# Side-chain swaps in a nanobody against a RelE/ParE family toxin

The target is a type II toxin-antitoxin system toxin of the RelE/ParE family, from Nitrososphaerota. All structures and binding changes here are computed predictions, not laboratory observations.

Target sequence: MSRNPKKWDFTKPEDFRSQVLKLLPSLRPKLTEVMTALSESENPIASHKKKITPHGEFYTERLNDDYRLSFNVDFKNRRIIIIRVGAHKSVYGKK

Starting nanobody: EVQLVESGGGLVQAGGSLRLSCVASGITSELELAAWYRQPPGNERDWVATIDGGSTEYADSVKGRFTVSRDNAKNTLYLQMNSLEPEDTATYYCWDGDLLIWGQGTLVTVSS

Structure prediction before any mutation:
């Protein structure tokens, strides 16, 4: 019986496609790489530092100097909850 | 399991044409947001063309020469490549932008 452990599923915001489209096409491979790595990890937040903002708490992955992917993890349902992908400032929310 | 399988690559002379195909297998991929990328030998993966619903967008280096299209009935993405140049030599990859997955690639070699 062939078996790969079930990897993490994603929950994406309704406007995620439009967020991806705002990235330069040259950056979308890196987003794909980062999300694949998260989905295949044992613990998506094992090496991540939690970010705390007025809009909530979350984790980030770096895409480049300017762009981040923000997410949380639902360990009970084995899901990675994508909050947004976007510029560094917009990922942390409003002031 | 969803897979993207590219085909149609090969050796072609400069000035020639090829049509690449990418078939999505699996009931969860419809190629609604999809793209072609290419990786020249020893280089990073470069963007070529994107289709998003009915809208298309192209890298400057291929505008007017390449056309991306989709056949929904066959769940297939196409890249028509005309006026090929040696710098178009690369492995071409299909990308599904909703699932964020790649195909295995198909090699295009353009000889002078």
């Amino acid at each position: 019986m062939s078996r790969n452990p079930k990897k993490w599923d994603f929950t994406k915001p309704e406007d995620f496609r439009s967020q991806v489209l705002k990235l330069l096409p040259s950056l979308r491979p890196k987003l794909t790489e980062v999300m694949t790595a998260l989905s295949e990890s044992e613990n998506p937040i094992a090496s991540h530092k939690k970010k705390i903002t007025p809009h909530g708490e979350f984790y980030t992955e770096r895409l480049n100097d300017d762009y981040r992917l923000s997410f949380n993890v639902d360990f009970k349902n084995r899901r990675i909850i994508i909050i947004r992908v976007g510029a560094h400032k917009s990922v942390y929310g409003k002031k | 399991e969803v897979q993207l399988v590219e085909s149609g690559g090969g050796l072609v002379q400069a000035g020639g044409s090829l049509r690449l195909s990418c078939v999505a297998s699996g009931i969860t991929s419809e190629l609604e947001l999809a793209a072609w990328y290419r990786q020249p030998p020893g280089n990073e993966r470069d963007w070529v063309a994107t289709i998003d619903g009915g809208s298309t967008e192209y890298a400057d280096s291929v505008k007017g020469r390449f056309t991306v299209s989709r056949d929904n009935a066959k769940n297939t993405l196409y890249l028509q490549m005309n006026s090929l140049e040696p710098e178009d030599t690369a492995t071409y990859y299909c990308w599904d932008g909703d699932l964020l997955i790649w195909g295995q690639g198909t090699l295009v070699t353009v000889s002078s």

Residues are numbered sequentially along each chain, without an antibody numbering scheme.

The nanobody sits against a mostly helical surface. In CDR1, its Glu32 and Leu33 rest against target Arg17, and Leu33 also meets target Leu21. Asp52 in CDR2 and Asp98 in CDR3 form salt bridges with that same arginine. Also in CDR3, Trp95 lies against target Arg28 and hydrogen-bonds to target Thr32, while Leu100 meets target Phe16 and Met35. Framework residues Tyr37, Trp47 and Trp102 cover the target around Pro25, Pro29 and Thr32.

Each variant is built on and compared with the current lead, initially this design. Swaps always refer to the nanobody.

## p.Leu33Gln

Is there any binding benefit from p.Leu33Gln?

Result: None, it is a large predicted liability. Leu33 lies against target Arg17 and Leu21, whereas the glutamine variant has no reliable placement. A polar amide probably makes a poor partner for that leucine and the arginine's hydrocarbon stem.

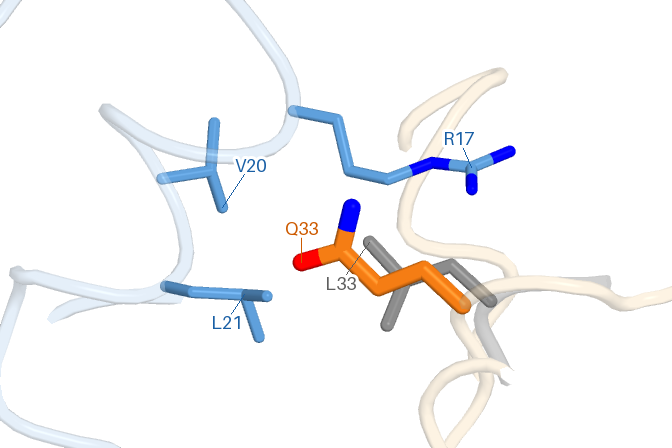
p.Leu33Gln beside target Arg17, Val20 and Leu21, with the old side chain gray, the new one orange and target residues blue. In every panel, a dashed line is a polar contact in that particular model; only those that persist from model to model count as bonds in the text.

## p.Leu33Asp + p.Thr50Gly

What does p.Leu33Asp + p.Thr50Gly do to binding?

Result: It greatly weakens predicted binding. Leu33's nonpolar contacts and Thr50's light touch on target Arg28 give way to an uncertain pose. A charge beside target Leu21 is plausibly costly, though the two swaps cannot be judged separately.

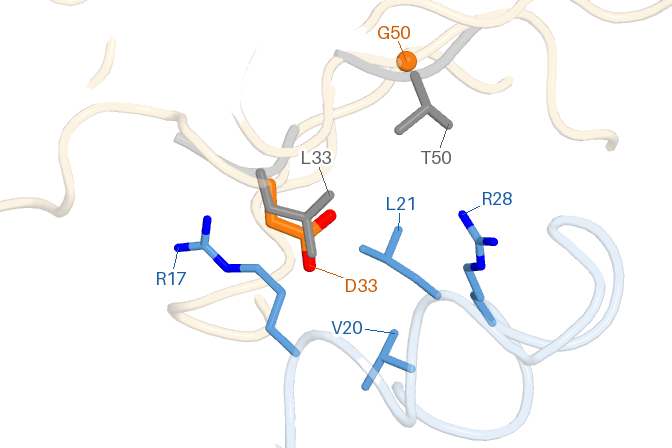
p.Leu33Asp + p.Thr50Gly, overlaid on the earlier pose, with target Arg17, Val20, Leu21 and Arg28.

## p.Thr28Gly + p.Gly53Arg

Could you say whether p.Thr28Gly + p.Gly53Arg is favourable?

Result: Yes, strongly favourable in the model, and it becomes the current lead. Nanobody position 28 has no lasting target contact before or after. In CDR2, Arg53 now lies against target Arg17, which Gly53 did not reach. Nanobody Glu32 gains a salt bridge to that arginine, and Leu100 gains contact with target Thr32.

Two arginines can stack despite their like charges, and the nanobody's nearby acids may offset the repulsion. Neither swap can take sole credit, however.

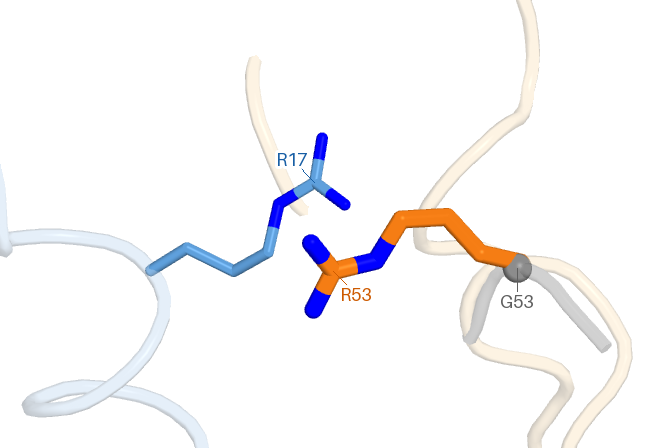
The p.Gly53Arg swap beside target Arg17.

## p.Arg53Gly + p.Leu99Lys

Does p.Arg53Gly + p.Leu99Lys bring any benefit?

Result: No, a heavy penalty is predicted. Gly53 only grazes target Arg17, and nanobody Leu100 loses target Thr32. In CDR3, Lys99 skims target Lys12 as leucine did, but adds a like charge. Either swap could be responsible.

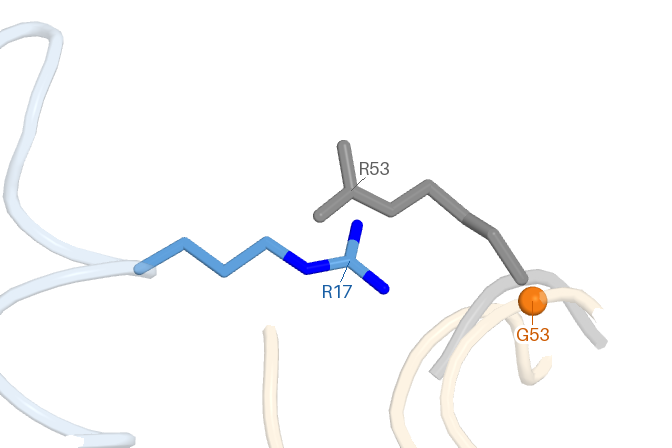
The p.Arg53Gly swap beside target Arg17.

## p.Leu33Trp + p.Leu100Val

How does p.Leu33Trp + p.Leu100Val affect binding?

Result: Modelled binding falls sharply. Trp33 keeps leucine's partners and adds target Val20, while Val100 meets the same target residues as Leu100: Phe16, Leu31, Thr32 and Met35. However, nanobody Glu32 and Asp98 both lose their salt bridges to target Arg17. The bulky indole may disturb that cluster, though this pair alone cannot show it.

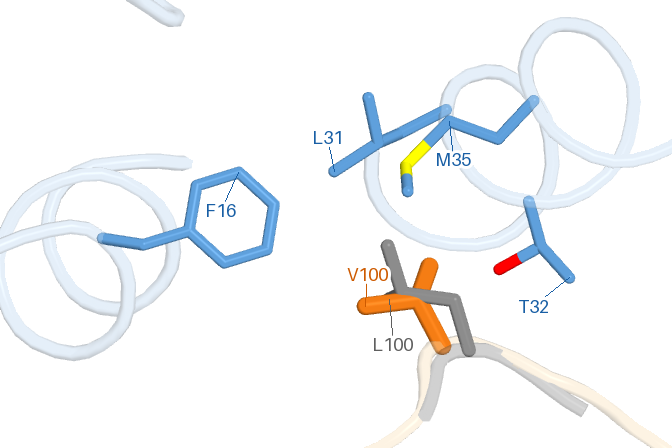
The p.Leu100Val swap among target Phe16, Leu31, Thr32 and Met35.

## p.Leu33Trp

Would you call p.Leu33Trp alone a favourable change?

Result: No, it is predicted to be highly unfavourable. With tryptophan replacing leucine against target Arg17 and Leu21, no dependable pose emerges. This swap is damaging by itself, perhaps because the double ring is too large for the site.

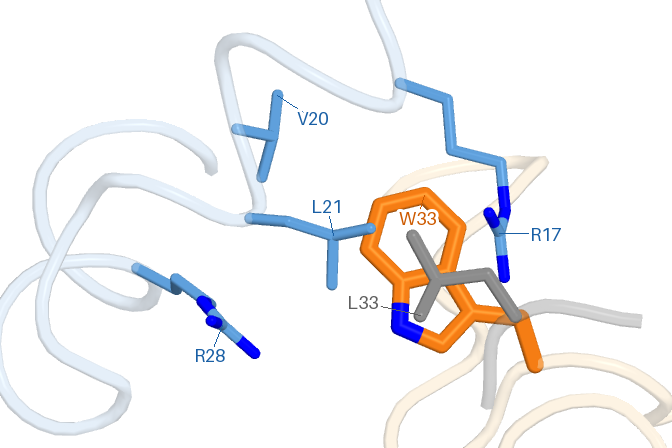
p.Leu33Trp with target Arg17, Val20, Leu21 and Arg28.

## p.Glu32Tyr

Is anything gained from p.Glu32Tyr?

Result: No, it is a predicted liability. Nanobody Glu32 forms a salt bridge with target Arg17, which tyrosine merely brushes. Nanobody Leu100 also loses target Thr32. The negative charge seems more useful here than an aromatic ring.

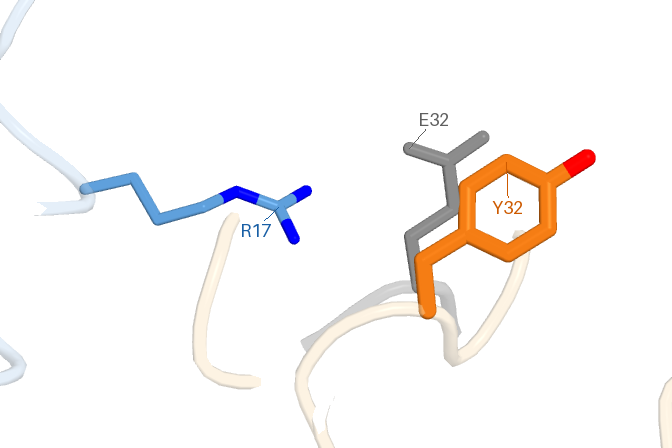
p.Glu32Tyr beside target Arg17.

## p.Trp95Glu

What happens to binding with p.Trp95Glu?

Result: It is expected to weaken greatly. Trp95 offers a broad face to target Arg28 and a hydrogen bond to target Thr32, and the glutamate variant cannot be placed with confidence. Possible charge pairing with the arginine appears to be no substitute for the ring.

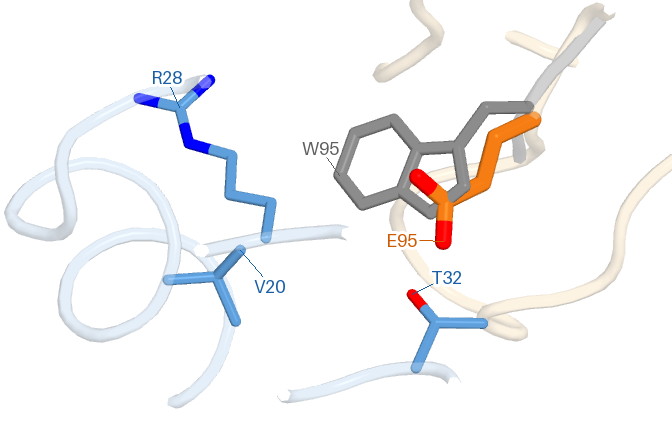
p.Trp95Glu, overlaid on the earlier pose, with target Val20, Arg28 and Thr32.

## p.Leu100Val

Is p.Leu100Val favourable on its own?

Result: Yes, the prediction is favourable, and this becomes the current lead. Valine retains target Phe16, Leu31, Thr32 and Met35, and nanobody Trp95 now reaches target Val20. The shorter side chain may let CDR3 settle differently while preserving its nonpolar contacts. This also points to Trp33 as the problem in the earlier pair.

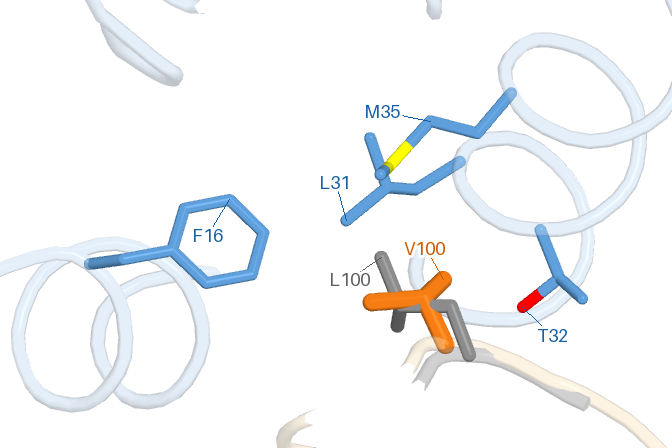
p.Leu100Val among target Phe16, Leu31, Thr32 and Met35.

## p.Leu33Gln

With Val100 in place, is there any benefit from p.Leu33Gln?

Result: None, the computed penalty is again large. Leucine's contacts with target Arg17 and Leu21 give way to an unreliable pose. The changes carried forward do not appear to make a polar residue acceptable here.

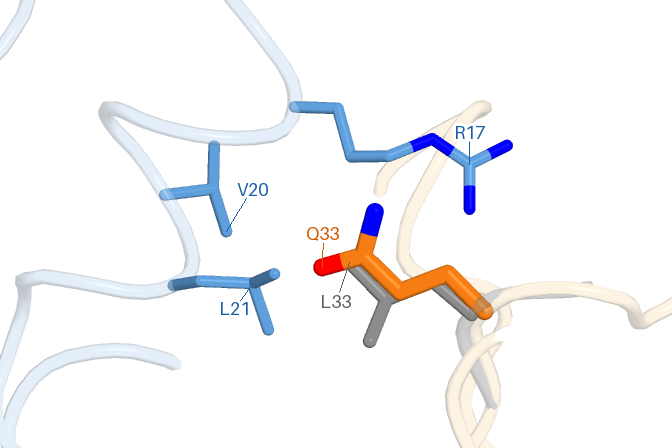
p.Leu33Gln with target Arg17, Val20 and Leu21.

## p.Leu99Tyr

What effect does p.Leu99Tyr have?

Result: It weakens predicted binding considerably. Both leucine and tyrosine only skim target Lys12, so the contacts do not explain the loss. It does caution against blaming the earlier p.Arg53Gly + p.Leu99Lys result on the missing arginine alone.

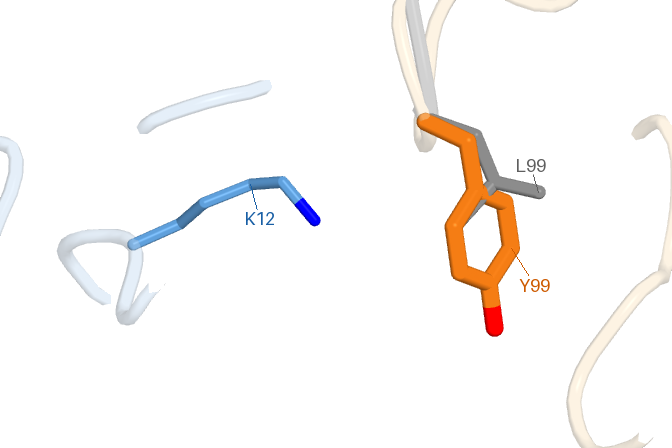
p.Leu99Tyr near target Lys12.

## p.Gly97Glu

Could you tell me whether p.Gly97Glu is favourable?

Result: No, it is very unfavourable in the model. Gly97 in CDR3 lightly touches target Phe16 and Val20, while the glutamate variant has no trustworthy pose. There may be little room for a side chain, or the loop may need glycine's backbone freedom.

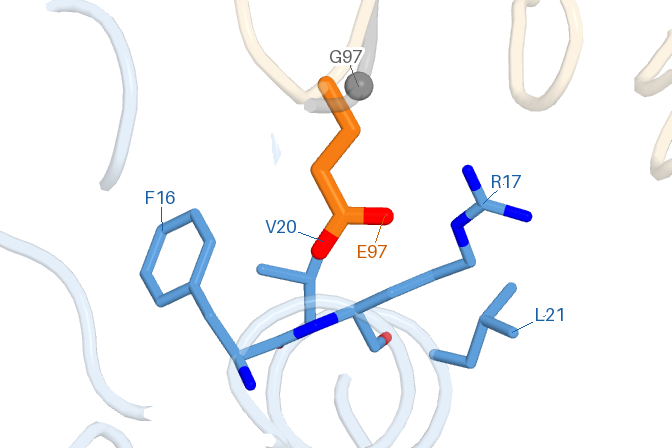
p.Gly97Glu, overlaid on the earlier pose, with target Phe16, Arg17, Val20 and Leu21.

## p.Leu33Phe

Does binding benefit from p.Leu33Phe?

Result: Yes, a benefit is predicted, and this becomes the current lead. Phenylalanine keeps target Arg17 and Leu21 and adds target Val20, with no salt bridge lost. A single nonpolar ring seems to fill this site more fully than leucine without tryptophan's excess bulk.

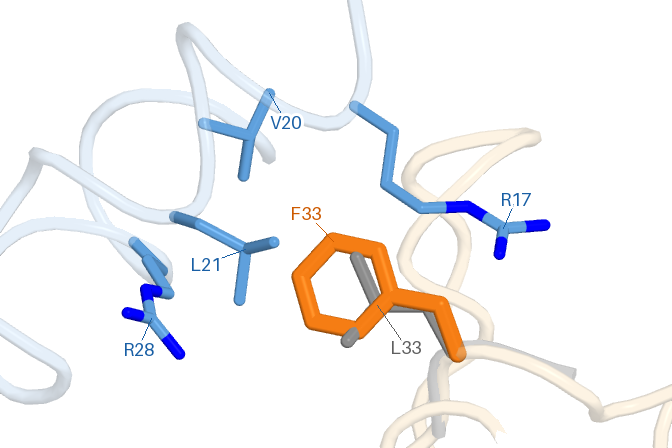
p.Leu33Phe with target Arg17, Val20, Leu21 and Arg28.

## p.Phe33Trp + p.Thr50Asn

What does p.Phe33Trp + p.Thr50Asn do to binding?

Result: Predicted binding drops steeply. Trp33 meets the same target residues as phenylalanine, but nanobody Glu32 loses its salt bridge to target Arg17. Asn50 grazes target Pro25 as well as Arg28, which threonine already brushed. Tryptophan is the likelier cause given its earlier showing, although Asn50 may contribute.

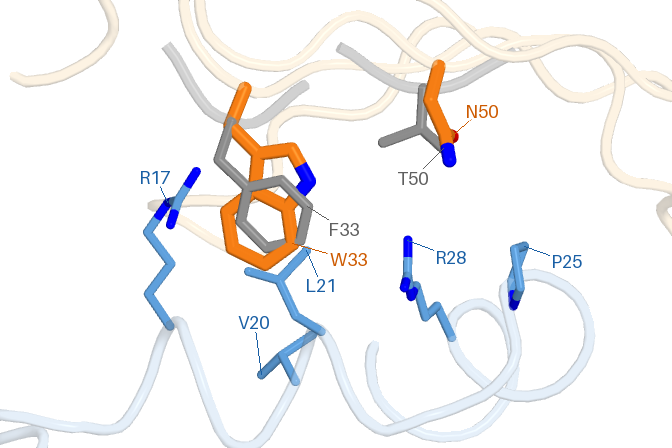
p.Phe33Trp + p.Thr50Asn with target Arg17, Val20, Leu21, Pro25 and Arg28.

## p.Gly97Met + p.Asp98Gln

Is p.Gly97Met + p.Asp98Gln a favourable change?

Result: No, it is computed to be strongly unfavourable, and its placement is uncertain. Methionine adds bulk where Gly97 skims target Phe16 and Val20. Asp98 hydrogen-bonds through its backbone to target Lys12 and pairs with target Arg17, and glutamine lacks the charge for that pairing. Either swap could account for the loss.

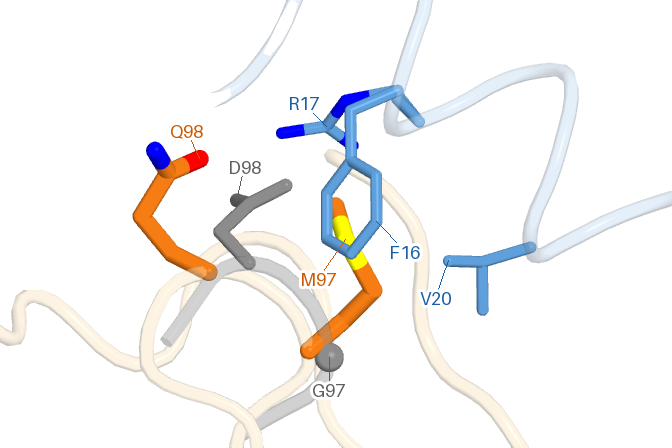
p.Gly97Met + p.Asp98Gln with target Phe16, Arg17 and Val20.

## p.Val100Phe

Is there any benefit from p.Val100Phe?

Result: Neither benefit nor harm is predicted, so the current lead keeps valine. Phenylalanine retains valine's partners and adds target Lys12 and Val20, but nanobody Trp95 loses Val20. The gain and loss may roughly cancel.

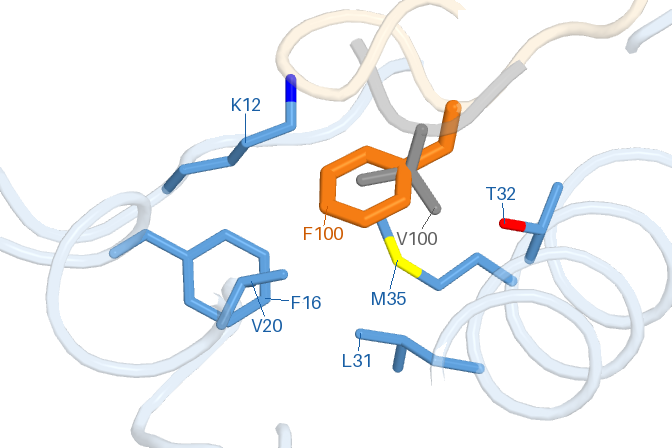
p.Val100Phe among target Lys12, Phe16, Val20, Leu31, Thr32 and Met35.

## p.Trp95Asn

How does binding respond to p.Trp95Asn?

Result: It is predicted to weaken severely. Trp95 spans target Val20 and Arg28 and hydrogen-bonds to target Thr32, whereas asparagine yields no convincing pose. As with glutamate, a small polar side chain probably cannot replace the indole's reach and surface.

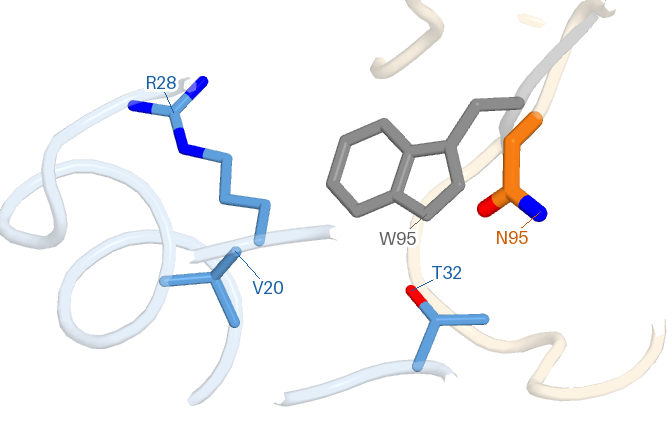
p.Trp95Asn, overlaid on the earlier pose, with target Val20, Arg28 and Thr32.

## The final design

The best design carries p.Thr28Gly + p.Leu33Phe + p.Gly53Arg + p.Leu100Val. Its interface is modelled with confidence, and its predicted binding is far better than the starting design's.

Final nanobody: EVQLVESGGGLVQAGGSLRLSCVASGIGSELEFAAWYRQPPGNERDWVATIDRGSTEYADSVKGRFTVSRDNAKNTLYLQMNSLEPEDTATYYCWDGDLVIWGQGTLVTVSS

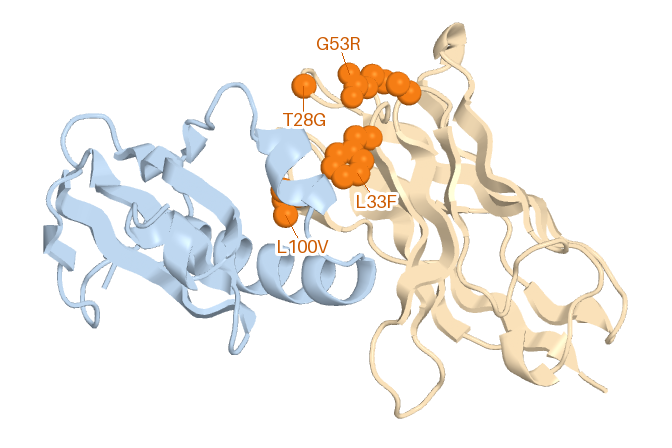
The whole final complex, with the target pale blue, the nanobody pale orange and side chains that differ from the start as orange spheres.

## What this target wants from a binder

The predictions favour acids around target Arg17, supplied by nanobody Glu32, Asp52 and Asp98. Arg53 joins that cluster, though its benefit appears only together with Gly28.

Along the helical surface, they favour nonpolar side chains of suitable size. Phenylalanine does best at nanobody position 33, against target Arg17, Val20 and Leu21. Position 95 suits tryptophan, which combines broad contact with a hydrogen bond. At position 100, valine improves on leucine, and phenylalanine does about as well as valine. Framework Tyr37, Trp47 and Trp102 cover target Pro25, Pro29 and Thr32, but no variant tests them.

The predictions argue against polar residues or tryptophan at nanobody position 33, small polar residues at 95, and removing the acid at 32. They also favour leaving Gly97 and Leu99 alone, since even these light contacts prove sensitive. Touching more of the target is not enough, particularly when salt bridges to its Arg17 are lost in exchange.